Designing a minibinder against isochorismate pyruvate lyase

The target is isochorismate pyruvate lyase from Actinomycetes.

Target sequence: MKGNSVSTMNDENANIRLAEIRQRLDGIDRRIAESVGDRFEAVRQVGELKRATGIPMMQKGRVDAVVSRATQFEADYNIPAGTLTAIFSTLVAEACRLEDGIIGQDSE

Starting binder sequence: SRERERERERERLRKNLEWLDGQIAKYKRKIDESPEGDGDRKFYIRMLNIFQLDRAIVLRMLAQ

Nothing here was measured in a lab: the structures and the effect of every swap are computed predictions.

Problem. How does the starting binder fare with glutamine in place of Asn16, in its first helix?

Solution. It ranks lower, so the starting design remains the current lead. Asn16 lies against the target's Arg97 and hydrogen-bonds to it. Glutamine still touches Arg97 but bonds to the target's Glu94 instead, while the binder's Ile57 loses contact with the target's Thr90. The extra carbon may put the amide out of position.

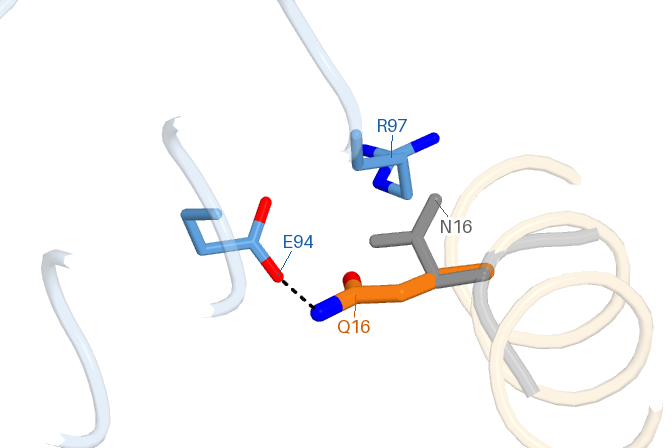
Glutamine in place of binder Asn16 near target Glu94 and Arg97, with the old side chain gray, the new one orange and target residues blue. In every panel, a dashed line is a polar contact in that particular model; the text goes by what most predictions agree on, which may be fewer bonds.

Problem. What happens with methionine in place of Asp54, in the binder's second helix?

Solution. The variant scores far below the current lead. Asp54 rests on the target's Ala93 and Glu94, its negative charge close to the glutamate's. Methionine removes that repulsion, yet no reliable complex is predicted. The site may need a polar group.

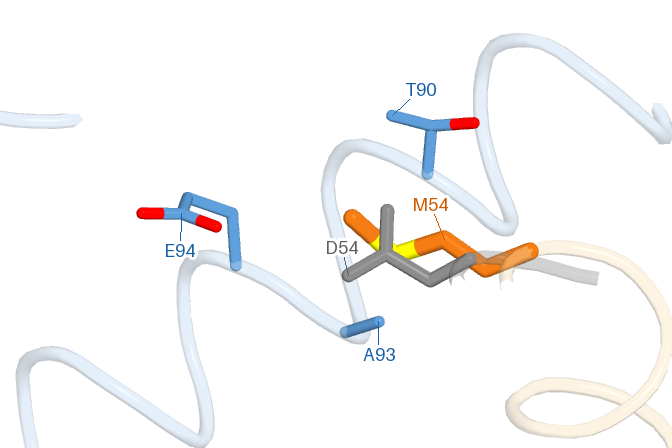
Methionine in place of binder Asp54, with target Thr90, Ala93 and Glu94.

Problem. What does glutamate in place of the binder's Asn16 do?

Solution. It ranks much lower. A salt bridge with the target's Arg97 might seem a natural successor to the hydrogen bond, but the binder finds no convincing placement. Repulsion from the target's nearby Glu94 is one possible cause.

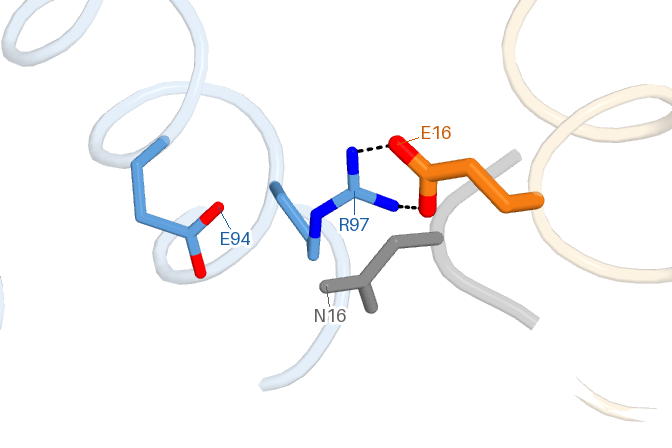
Glutamate in place of binder Asn16, with target Glu94 and Arg97.

Problem. This trial puts glycine in place of the binder's Trp19 and lysine in place of its Arg46. What is the effect?

Solution. The pair scores well below the current lead, with no dependable binding mode. Trp19 covers the target's Cys96, Arg97 and Asp100 and hydrogen-bonds to Asp100, while Arg46 forms a salt bridge with the target's Asp64 and leans on its Val67. Glycine removes the whole ring and tends to loosen helices, and lysine shortens the charged side chain. The trial cannot divide the blame.

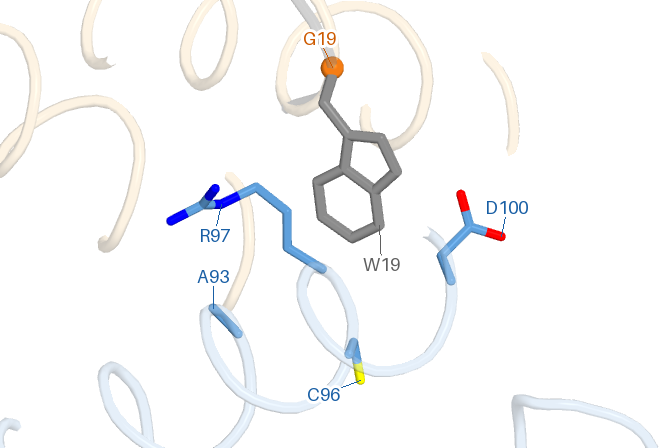
Glycine in place of binder Trp19, overlaid on the earlier design's pose, with target Ala93, Cys96, Arg97 and Asp100.

Problem. How does lysine in place of Phe43, early in the binder's second helix, compare?

Solution. It ranks far lower, and the predicted complex becomes uncertain. Phe43 sits against the target's Met58, Lys60 and Val63. Lysine probably lacks the broad nonpolar face this patch favors, and it would bring a positive charge near Lys60.

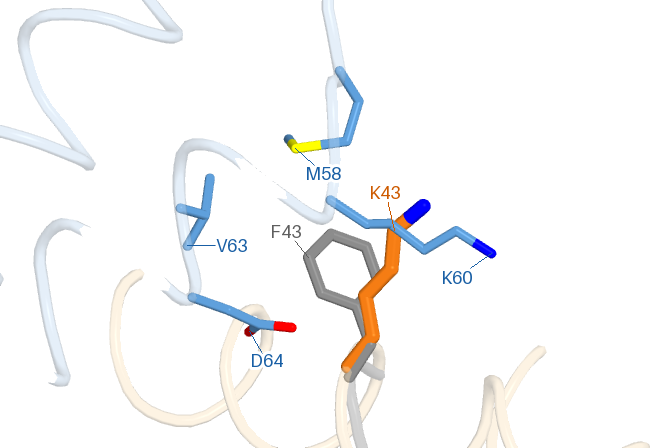
Lysine in place of binder Phe43, overlaid on the earlier design's pose, with target Met58, Lys60, Val63 and Asp64.

Problem. What follows from threonine in place of the binder's Asn16?

Solution. This swap scores far below the current lead and yields no trustworthy complex. Threonine is polar, but its hydroxyl sits closer to the backbone than asparagine's amide and may not reach the target's Arg97.

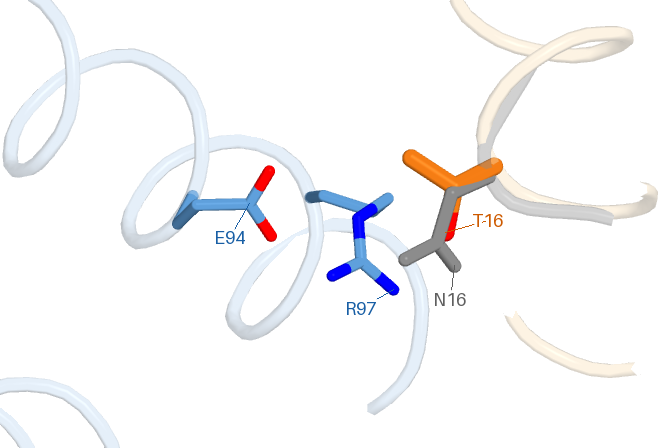
Threonine in place of binder Asn16, overlaid on the earlier design's pose, with target Glu94 and Arg97.

Problem. What happens with glutamine in place of the binder's Asp54?

Solution. The variant ranks higher and becomes the current lead. Where aspartate set like charges side by side, glutamine hydrogen-bonds to the target's Glu94 and Thr90 and nestles against Thr90 and Ala93. Elsewhere, the binder's Asn16 gains a hydrogen bond to the target's Glu94 and the backbone of its Gly39 gains one to the target's Lys60, though its Ile57 leaves Thr90. Methionine also removed the charge, so the advantage probably lies in being both neutral and able to hydrogen-bond.

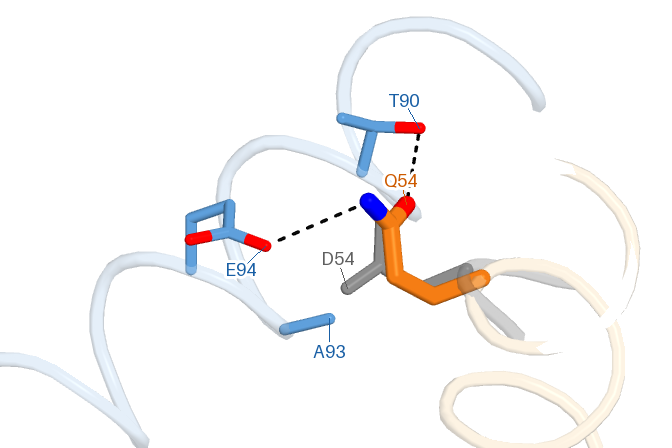
Glutamine in place of binder Asp54, with target Thr90, Ala93 and Glu94.

Problem. With Gln54 carried forward, what does lysine in place of the binder's Arg46 do by itself?

Solution. It scores below the current lead. Lysine keeps the salt bridge with the target's Asp64 but gives up the contact with its Val67. Arginine's longer side chain and flat tip seem to supply packing as well as charge.

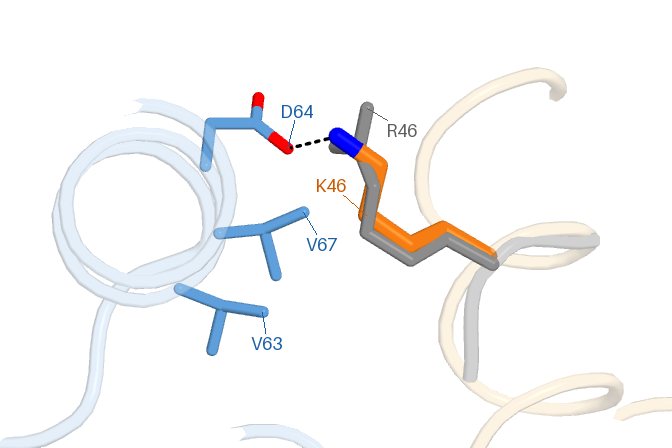
Lysine in place of binder Arg46, with target Val63, Asp64 and Val67.

Problem. How does arginine in place of Gly39, in the loop between the binder's helices, fare?

Solution. This variant ranks lower. The glycine's backbone hydrogen bond to the target's Lys60 disappears, and arginine makes no lasting contact in return. Glycine may allow a loop shape that arginine adopts less easily.

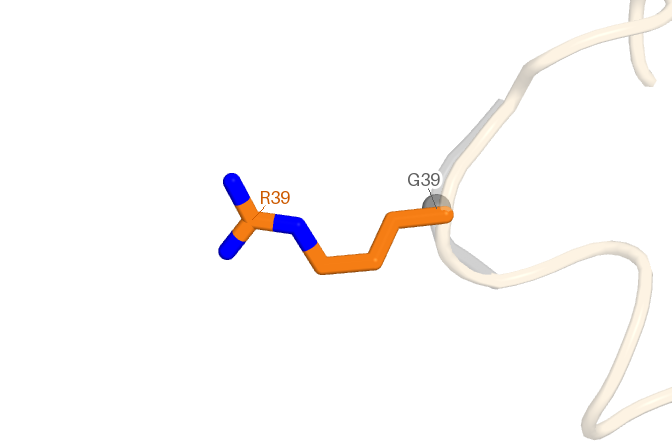
Arginine in place of binder Gly39, with no target residue close enough to draw.

Problem. What is the effect of valine in place of Ile50, midway along the binder's second helix?

Solution. The design scores far below the current lead. Both side chains touch the target's Val92 and Ala93, and only the hydrogen bond from the binder's Gly39 to the target's Lys60 is lost. One carbon fewer may loosen the fit, but the contacts do not explain so large a drop.

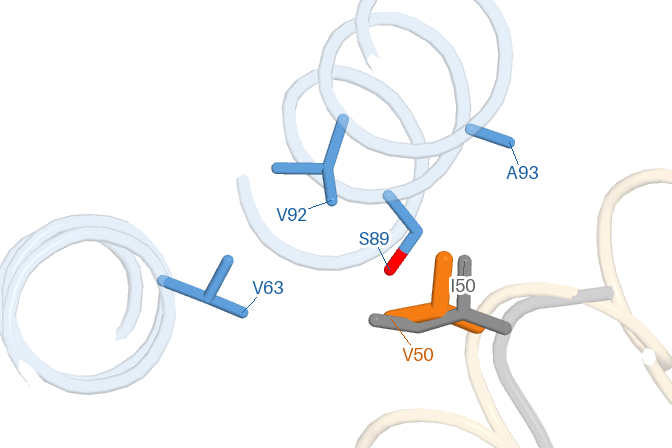
Valine in place of binder Ile50, with target Val63, Ser89, Val92 and Ala93.

Problem. And valine in place of the binder's Arg46?

Solution. It ranks much lower, with no clear placement on the target. Short and uncharged, valine cannot form arginine's salt bridge with the target's Asp64. Lysine kept that bridge and cost less, which suggests that charge and reach both matter.

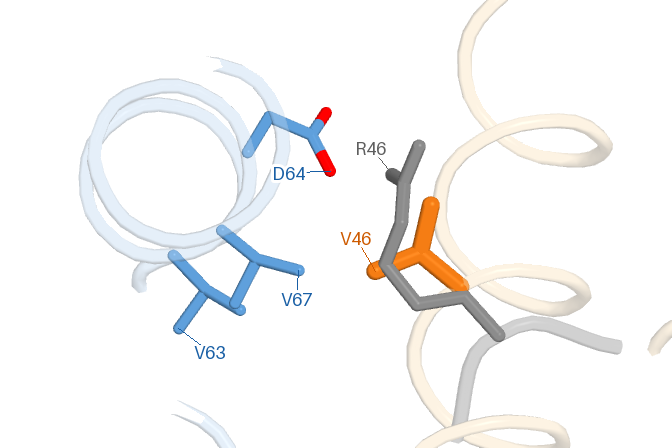
Valine in place of binder Arg46, with target Val63, Asp64 and Val67.

Problem. What does arginine in place of Asn49, in the binder's second helix, do?

Solution. The swap scores below the current lead. Neither residue touches the target consistently, so the contacts leave this result unexplained.

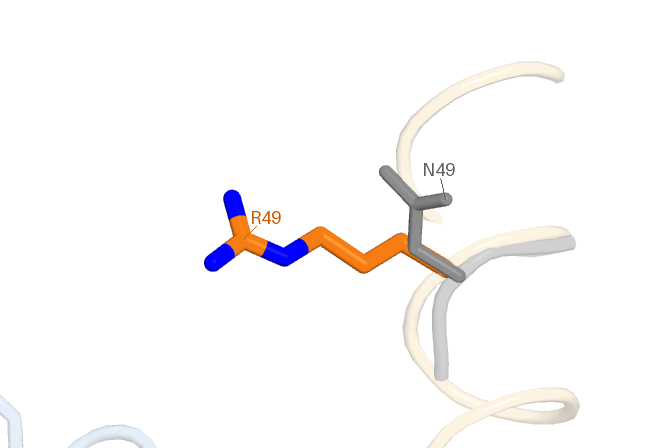
Arginine in place of binder Asn49, with no target residue close enough to draw.

Problem. How does the binder fare with phenylalanine in place of Ile50 and leucine in place of Phe51?

Solution. It ranks far lower, and no reliable complex emerges. Ile50 lies on the target's Val92 and Ala93, and Phe51 on its Ala93 and Cys96. Both replacements are hydrophobic, so shape is the likelier trouble, though either swap could be responsible.

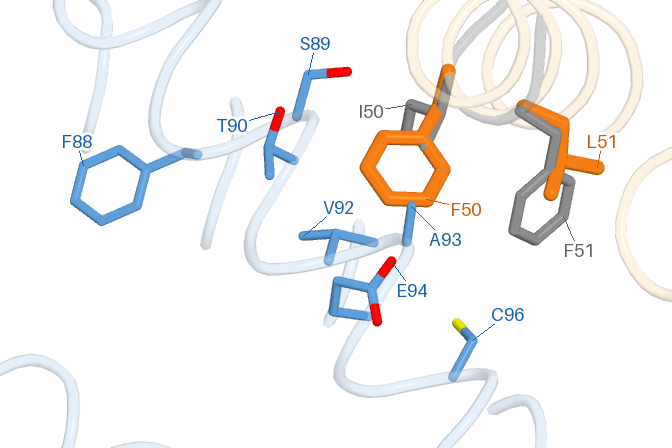
Phenylalanine and leucine in place of binder Ile50 and Phe51, overlaid on the earlier design's pose, with target Phe88, Ser89, Thr90, Val92, Ala93, Glu94 and Cys96.

Problem. What happens with arginine in place of the binder's Asn16 and isoleucine in place of its Leu59?

Solution. Together they score well below the current lead, leaving the binder's placement uncertain. Asn16 bridges the target's Glu94 and Arg97 with hydrogen bonds, whereas Leu59 has no steady partner on the target. A long, positive side chain beside Arg97 is the natural suspect, but the isoleucine cannot be ruled out.

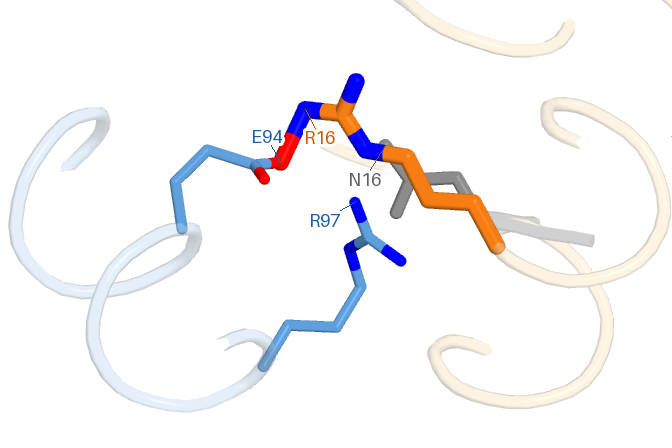
Arginine in place of binder Asn16, with target Glu94 and Arg97.

Problem. This trial has arginine in place of Gly22, in the binder's first helix, and phenylalanine in place of Leu53, in its second. How does it compare?

Solution. It scores above the current lead and takes over. Gly22 had no lasting contact, while arginine reaches Asp106 in the target's tail and forms a salt bridge. Leu53 only grazed the target's Ser89, while the larger ring settles on both Ala86 and Ser89. Either or both could account for the gain.

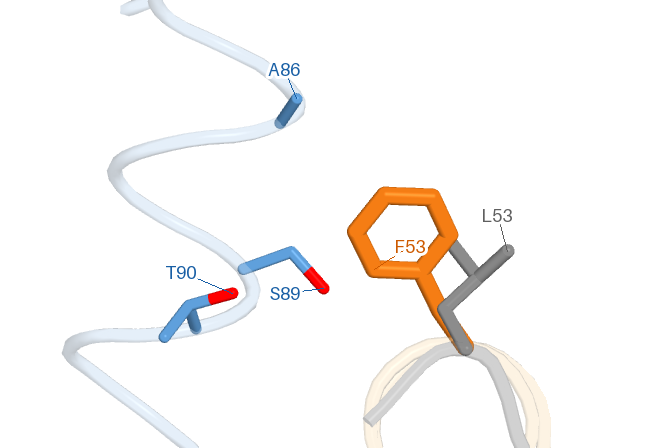
Phenylalanine in place of binder Leu53, with target Ala86, Ser89 and Thr90.

Problem. With Arg22, Phe53 and Gln54 retained in the binder, what does tyrosine in place of Trp19 do?

Solution. The design ranks higher and is the new current lead. Like tryptophan, tyrosine lies against the target's Arg97 and Asp100 and hydrogen-bonds to Asp100. It gives up packing on the target's Cys96 but adds hydrogen bonds to the backbone of Cys96 and Arg97. A ring tipped with a hydroxyl appears to suit this polar surface better.

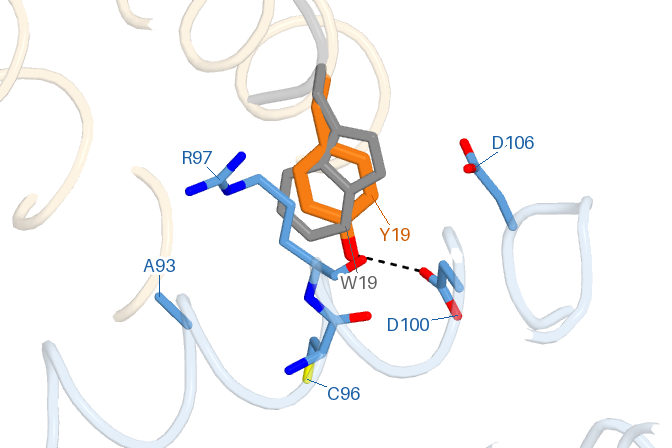
Tyrosine in place of binder Trp19, with target Ala93, Cys96, Arg97, Asp100 and Asp106.

Problem. With Tyr19 kept too, how does phenylalanine in place of Gln23, one turn further along that binder helix, fare?

Solution. It scores far below the current lead, with no convincing complex. Gln23 hydrogen-bonds to the target's Asp106. Phenylalanine cannot, and its nonpolar bulk probably sits poorly beside that charge.

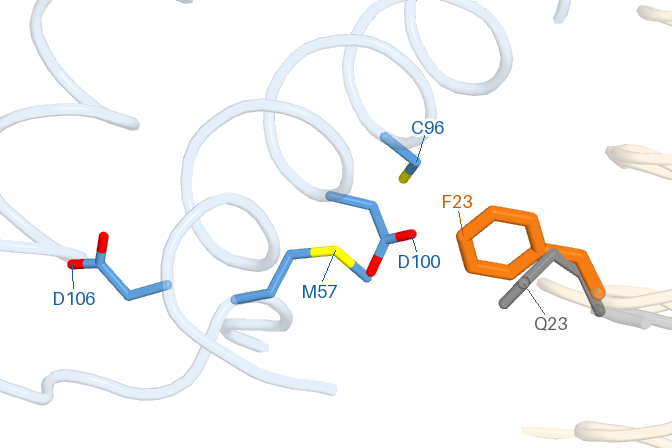
Phenylalanine in place of binder Gln23, with target Met57, Cys96, Asp100 and Asp106.

Problem. What is the effect of methionine in place of the binder's Phe43?

Solution. This design ranks much lower. Methionine keeps the contact with the target's Met58 but loses Lys60 and Val63, although the binder's Ile50 picks up the target's Ser89. Taken with the lysine result, this suggests that a flexible chain cannot cover the patch as the ring does.

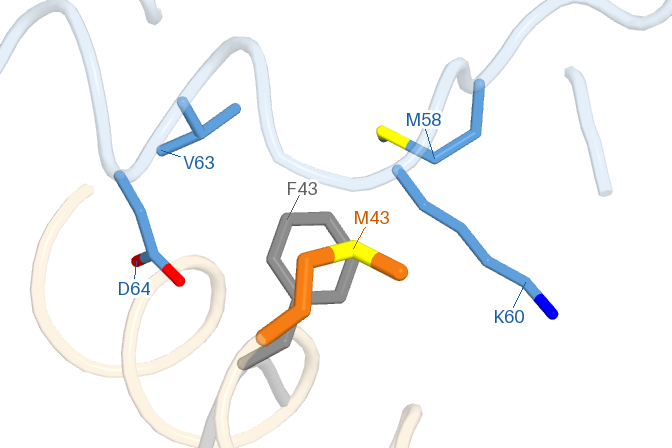
Methionine in place of binder Phe43, with target Met58, Lys60, Val63 and Asp64.

Problem. What happens with isoleucine in place of Met47, in the binder's second helix?

Solution. The variant scores well below the current lead. Both residues touch the target's Val63. The binder's Ile50 again picks up the target's Ser89, while its Gln23 loses the hydrogen bond to the target's Asp106. Branching near the backbone may nudge the binder out of position, though these small changes hardly explain the size of the loss.

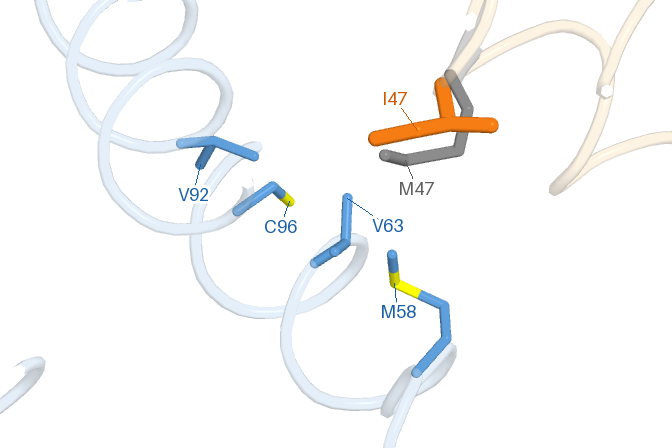
Isoleucine in place of binder Met47, with target Met58, Val63, Val92 and Cys96.

The best design overall has tyrosine in place of Trp19, arginine in place of Gly22, phenylalanine in place of Leu53 and glutamine in place of Asp54. It ranks far higher than the start, and its interface is predicted with confidence.

Final binder sequence: SRERERERERERLRKNLEYLDRQIAKYKRKIDESPEGDGDRKFYIRMLNIFQFQRAIVLRMLAQ

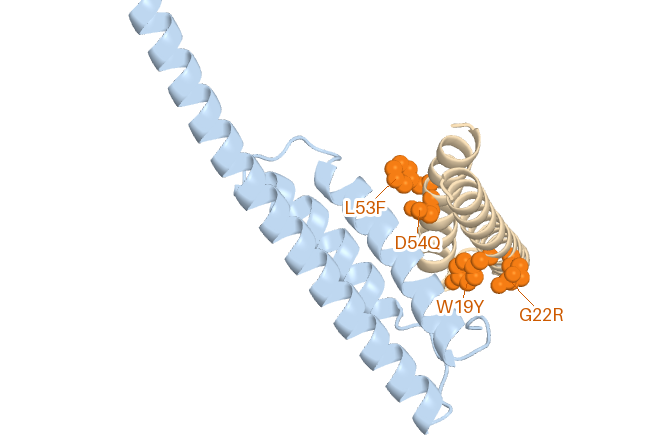
The whole final complex, with the target pale blue, the binder pale orange and the side chains that differ from the start as orange spheres.

Against this target, the predictions favor a closely fitted nonpolar center on the binder's second helix: Phe43 on the target's Met58, Lys60 and Val63, Met47 on its Val63, and Ile50 and Phe51 around its Ala93. Beside them, binder position 46 favors arginine, which reaches both Asp64 and Val67 of the target, and position 54 favors a neutral amide near the target's Thr90 and Glu94.

On the binder's first helix, they favor the short amide of Asn16 between the target's Glu94 and Arg97, a hydrogen-bonding ring at 19 by the target's Asp100, and Gln23 facing its Asp106. The binder's Arg22 and Phe53 extend the interface, but are supported only as a pair. Its Lys26, Lys30 and Asp40 add modelled polar contacts with the target's Ser107, Glu108 and Lys60, respectively, though none was varied.

The predictions argue against acidic residues near the target's Glu94, nonpolar side chains at binder positions 23, 46 or 54, and arginine at 39 or 49, where it finds no partner. They also warn against reshaping the nonpolar center, where even conservative swaps rank far lower.